Biochemist: A methionine stands out on the helical site this nanobody is modelled against, in the HRDC domain of the Caenorhabditis elegans helicase WRN-1.

The target is: PEKIDQLRSRLDDIRVGIANMHEVAPFQIVSNTVLDCFANLRPTSASNLEMIDGMSAQQKSRYGKRFVDCVVQFSKETGIA

The starting nanobody is: QLQLQESGPGLVKPSETLSLTCTVSGGSITNSGYLWGWIRQPPGKGLEWIGDIFYYGIALYNPSLENRVTISVDTSKNQFSLKLSSVTAADTAVYYCARRPLRGTNPLDVDVRGQGTLVTVSS

Structural biologist: That is target Met21, which meets binder Trp49 and Leu60, numbering each chain sequentially rather than by an antibody scheme. The binder's CDR2 gathers Phe54, Tyr56 and Ile58 around target Ile14, while CDR3 reaches target Asp13, Val16 and Asn20. Every structure and effect on binding here is computed, not measured.

Biochemist: Does binding get better or worse with P107A?

Structural biologist: Neither, by prediction. Proline and alanine both lack steady target contact at this CDR3 position. Binder Arg103 gains salt bridges to target Asp12 and Asp13, while binder Gly104 loses its hydrogen bond to target Asn20. The start remains the current lead.

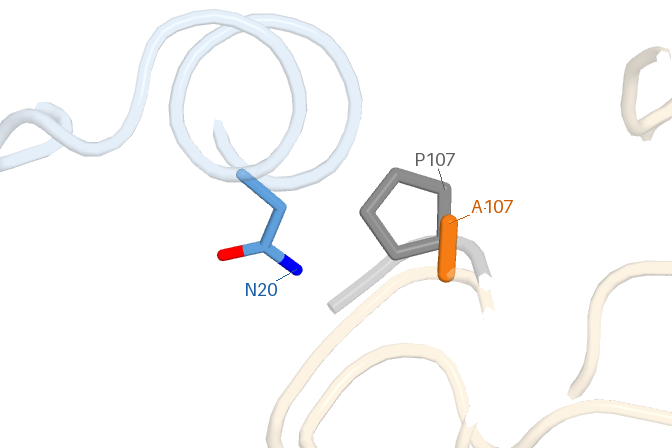
P107A near target Asn20, with the old side chain gray, the new one orange and the target blue. In every panel, a dashed line is a polar contact in that particular model; the discussion ignores those that don't recur across predictions.

Biochemist: Does the F54N, Y56L, L60E variant hold on more tightly?

Structural biologist: No, its predicted grip loosens greatly, so it is dropped. The pose changes: binder positions 54 and 56 leave target Ile14 for the stretch from Val16 to Met21, and binder Glu60 keeps only target Met21. Losing two rings and adding a charge probably undoes the hydrophobic cluster, though no single mutation can be blamed.

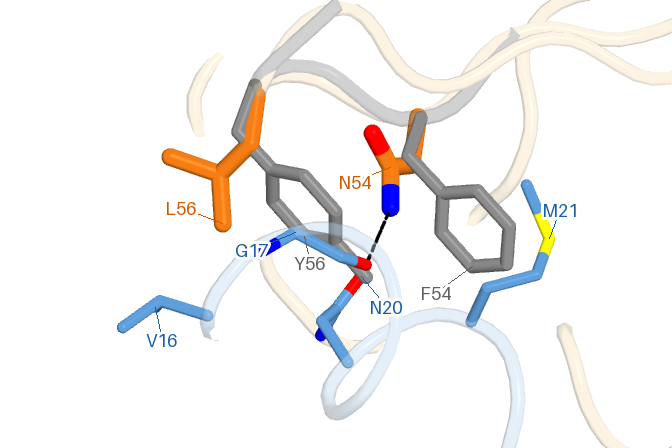
Y56L and F54N with target Val16, Gly17, Asn20 and Met21, the old binder overlaid on the new pose.

Biochemist: What does Y61Q do to binding strength?

Structural biologist: Computed strength is essentially unaffected, and the current lead stays. Either side chain only grazes target Met21 and Arg66. The binder's backbone gains a hydrogen bond to target Arg66 and loses one to target Asn20.

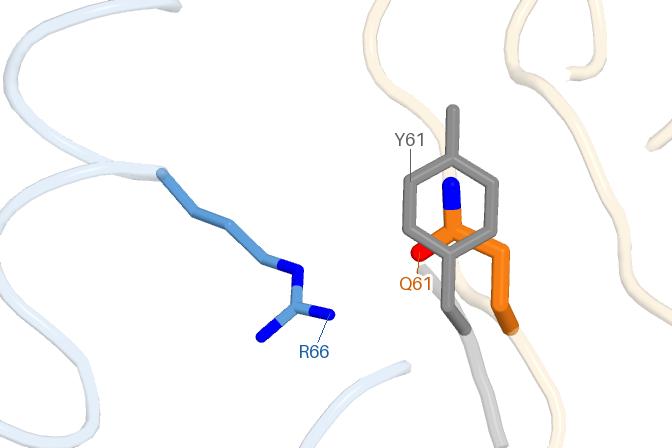
Y61Q beside target Arg66.

Biochemist: Does G104E favour or disfavour binding?

Structural biologist: It slightly favours predicted binding and becomes the current lead. The glycine's backbone hydrogen bond to target Asn20 goes, and glutamate hardly reaches that residue. However, binder Thr105 now rests on it, and binder Tyr56 hydrogen-bonds to the backbone of target Arg10, so the benefit may be indirect.

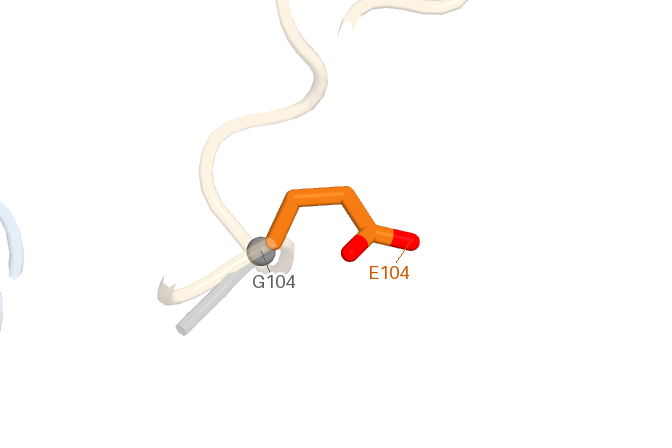
G104E, with no target residue close enough to draw.

Biochemist: After A59W, L60V and L102S, does the binder attach better?

Structural biologist: No, it is predicted to attach far less well, and all three are discarded. Binder Leu60 previously covered target Gly17, Met21 and Arg66, binder Leu102 lay against target Asp13 and Val16, and binder Ala59 brushed target Arg66. The variant cannot be placed reliably, so both the shortened leucines and the bulky tryptophan remain suspects.

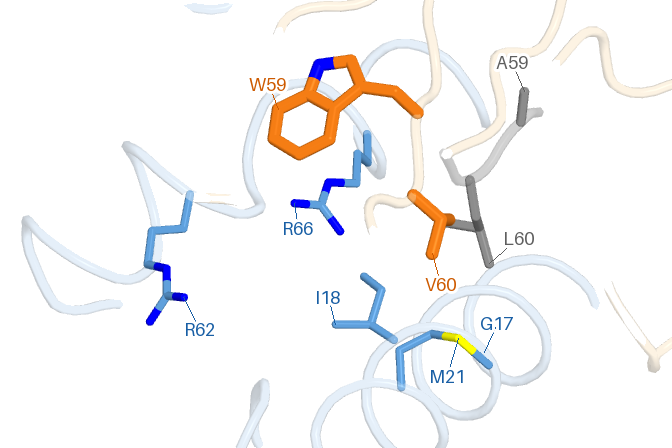
L60V and A59W with target Gly17, Ile18, Met21, Arg62 and Arg66.

Biochemist: How does I58V fare against the current lead?

Structural biologist: About equally in the model, so isoleucine stays. Valine is one carbon smaller but still hydrophobic and branched, and it meets the same target residues: Ile14, Asp69 and Cys70.

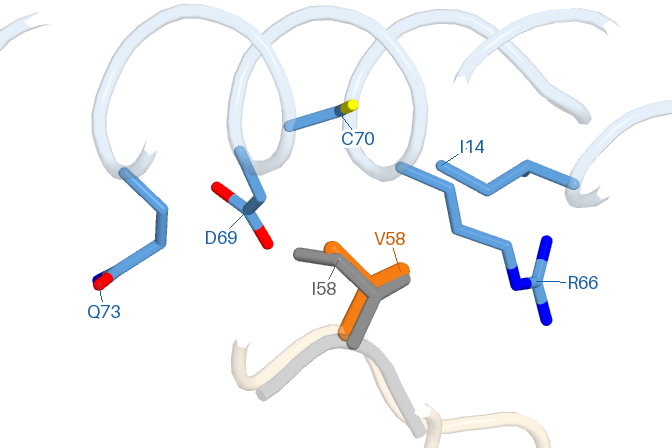
I58V among target Ile14, Arg66, Asp69, Cys70 and Gln73.

Biochemist: Is binding better or worse with Y56Q?

Structural biologist: Far worse, the prediction says, and it is not kept. The tyrosine lay against target Arg10 and Ile14 and bonded to the arginine's backbone; with glutamine, no dependable pose emerges. Glutamine can also hydrogen-bond, which suggests that the ring's broad surface is what matters.

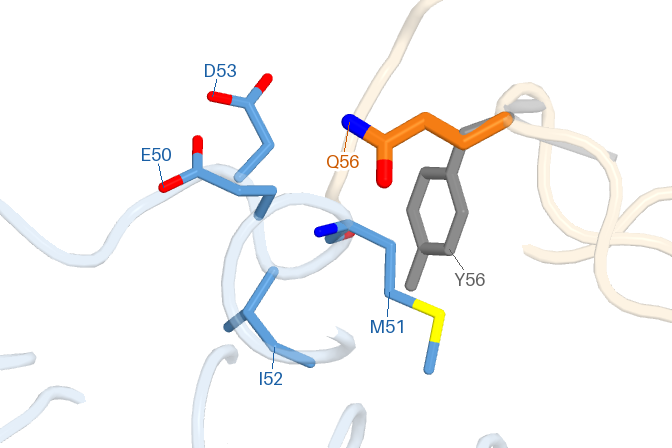
Y56Q with target Glu50, Met51, Ile52 and Asp53, the old binder overlaid on the new pose.

Biochemist: Does the step combining Y56F, G57K and I58V tighten the hold?

Structural biologist: Yes, the modelled hold is tighter, and this becomes the current lead. Binder Phe56 gives up the hydrogen bond but keeps target Arg10 and Ile14 and adds Cys70. Binder Lys57 reaches target Gln73, where glycine had no steady contact, and binder Val58 adds target Arg66. Since I58V alone changed little, the other two plausibly drive the gain, but neither is isolated.

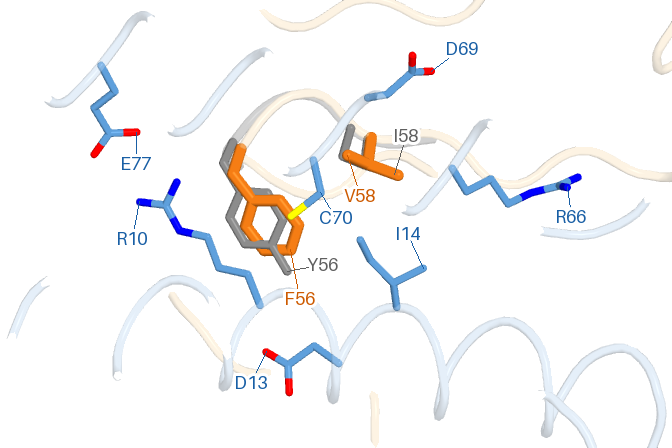
Y56F and I58V with target residues including Arg10, Ile14, Arg66, Asp69 and Cys70.

Biochemist: What is the impact of V58I, L102K and T105R?

Structural biologist: Predicted strength hardly moves, so none is adopted. Binder Ile58 loses target Arg66, and binder Arg105 stays on target Asn20. Binder Lys102 trades target Val16 and Asn20 for a salt bridge with Asp13. New contacts elsewhere, including binder Arg103 pairing with target Asp12, may help offset the losses.

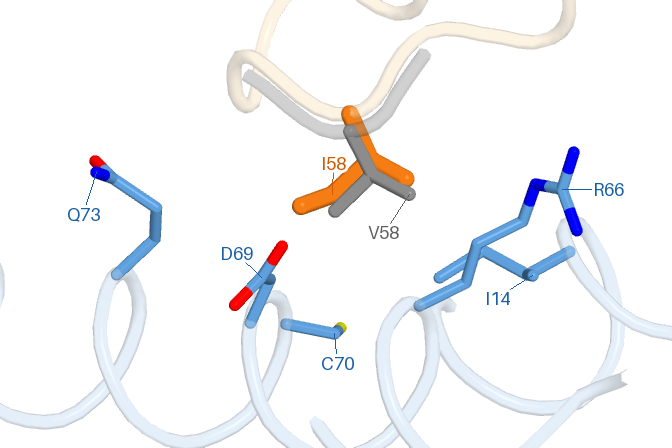
V58I among target Ile14, Arg66, Asp69, Cys70 and Gln73.

Biochemist: Do F54N, Y55W and A59W together favour binding?

Structural biologist: They strongly disfavour it in the prediction, leaving the pose uncertain and the current lead in place. Binder Phe54 had covered target Asp13 and Ile14, while binder Tyr55 and Ala59 only skimmed target Arg10 and Arg66, respectively. Either losing a central ring or crowding the rim could explain it.

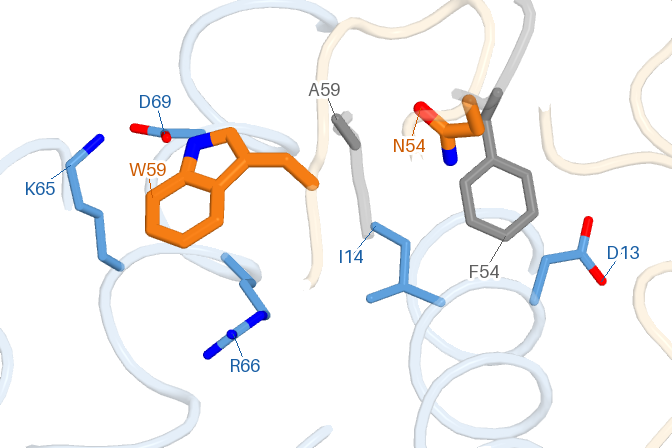
A59W and F54N with target Asp13, Ile14, Lys65, Arg66 and Asp69.

Biochemist: With T105R alone, does the binder attach better?

Structural biologist: No, it is expected to attach about as before, and threonine stays. Arginine keeps target Asn20 and extends to target Glu23, hydrogen-bonding to its backbone, yet the extra contact brings no evident benefit.

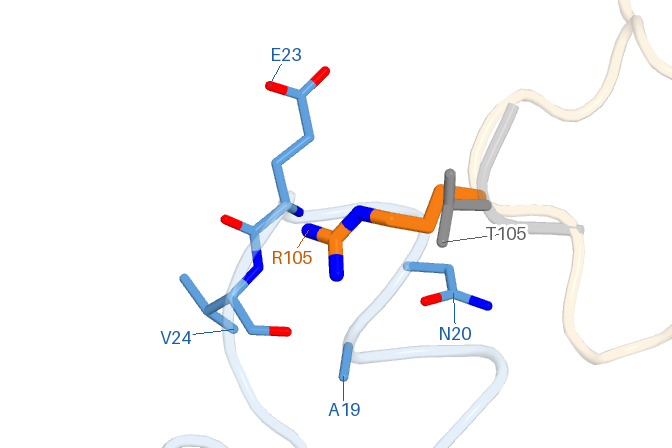
T105R with target Ala19, Asn20, Glu23 and Val24.

Biochemist: How does P107L fare?

Structural biologist: Slightly better by prediction, making it the current lead. Leucine settles against target Met21, whereas proline had no steady contact. Alanine made none either, so hydrophobic reach seems to count for more than removing proline.

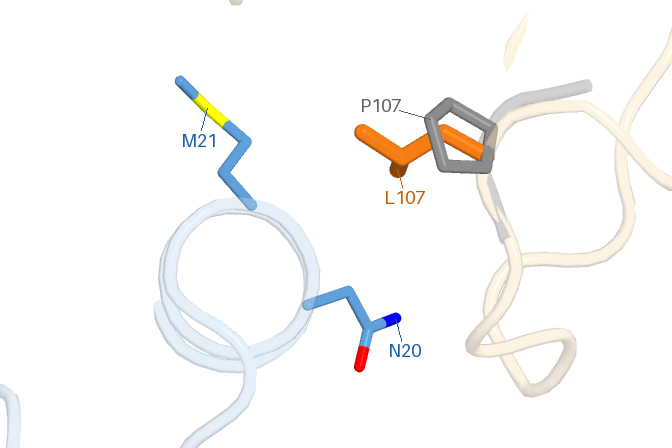
P107L with target Asn20 and Met21.

Biochemist: Is binding better or worse with V58N, L60V and T105L?

Structural biologist: Far worse, as computed, with no trustworthy pose, so they are rejected. Binder Val58 had met target Ile14, Asp69 and Cys70, and binder Leu60 spanned target Gly17, Met21 and Arg66. Making one polar and the other shorter probably weakens the core, though replacing binder Thr105 on target Asn20 may contribute.

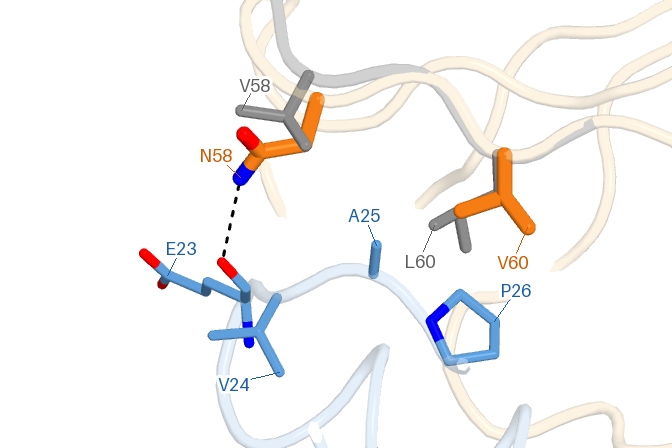
L60V and V58N with target Glu23, Val24, Ala25 and Pro26, the old binder overlaid on the new pose.

Biochemist: Does K57H grip more tightly?

Structural biologist: Seemingly not; its predicted grip stays similar, and lysine is retained. Both side chains lean on target Gln73, suggesting some freedom in what supplies that contact.

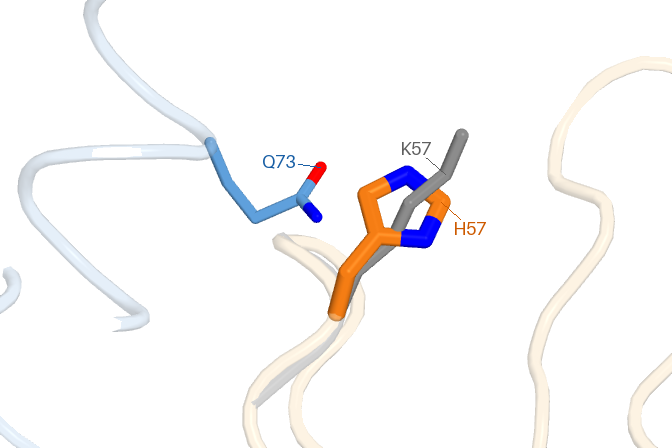
K57H beside target Gln73.

Biochemist: How do L102P, T105R and D109N affect binding strength?

Structural biologist: Computed strength decreases, so this step is set aside. Binder Pro102 loses the leucine's contacts with target Asp13, Val16 and Asn20. Binder position 105 still meets target Asn20, and 109 has no steady contact either way. Binder Val58 also slips off target Asp69, although binder Tyr55 and Arg103 gain contacts. Proline, which restricts the backbone and lacks an amide hydrogen, is the likeliest cause, but it is not tested alone.

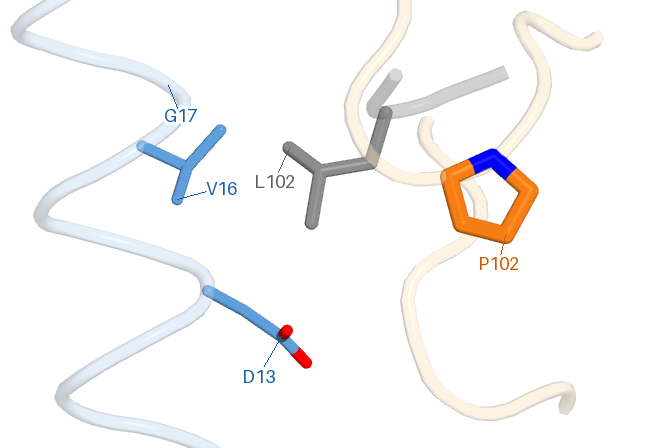
L102P with target Asp13, Val16 and Gly17.

Biochemist: Which design ranks best overall?

Structural biologist: The one carrying Y56F, G57K, I58V, G104E and P107L. Its predicted binding is far better than the start's, and its interface is modelled with confidence.

Its sequence is: QLQLQESGPGLVKPSETLSLTCTVSGGSITNSGYLWGWIRQPPGKGLEWIGDIFYFKVALYNPSLENRVTISVDTSKNQFSLKLSSVTAADTAVYYCARRPLRETNLLDVDVRGQGTLVTVSS

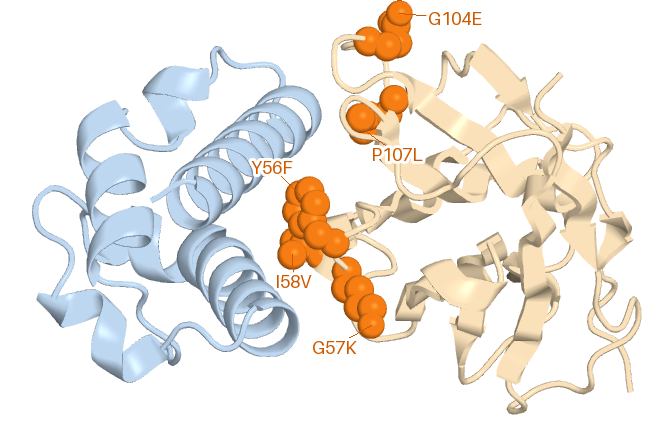
The final complex, target pale blue and binder pale orange, with side chains that differ from the start as orange spheres.

Biochemist: So what does this target want from a binder?

Structural biologist: The predictions favour hydrophobic cover over target Ile14 and Met21. The isoleucine takes aromatic rings at binder positions 54 and 56, with valine or isoleucine at 58. The methionine takes binder Trp49, Leu60 and, for a slight gain, Leu107.

Around that core, lysine or histidine at binder 57 meets target Gln73, binder Glu66 pairs with target Arg66, and binder Leu102 and Thr105 engage target Asn20. Extra polar contacts at the rim do not reliably help.

In the binder, avoid glutamine at 56. On evidence from combined mutations only, also be wary of asparagine at 54 or 58, leucine at 56, tryptophan at 55 or 59, valine or glutamate at 60, and serine or proline at 102.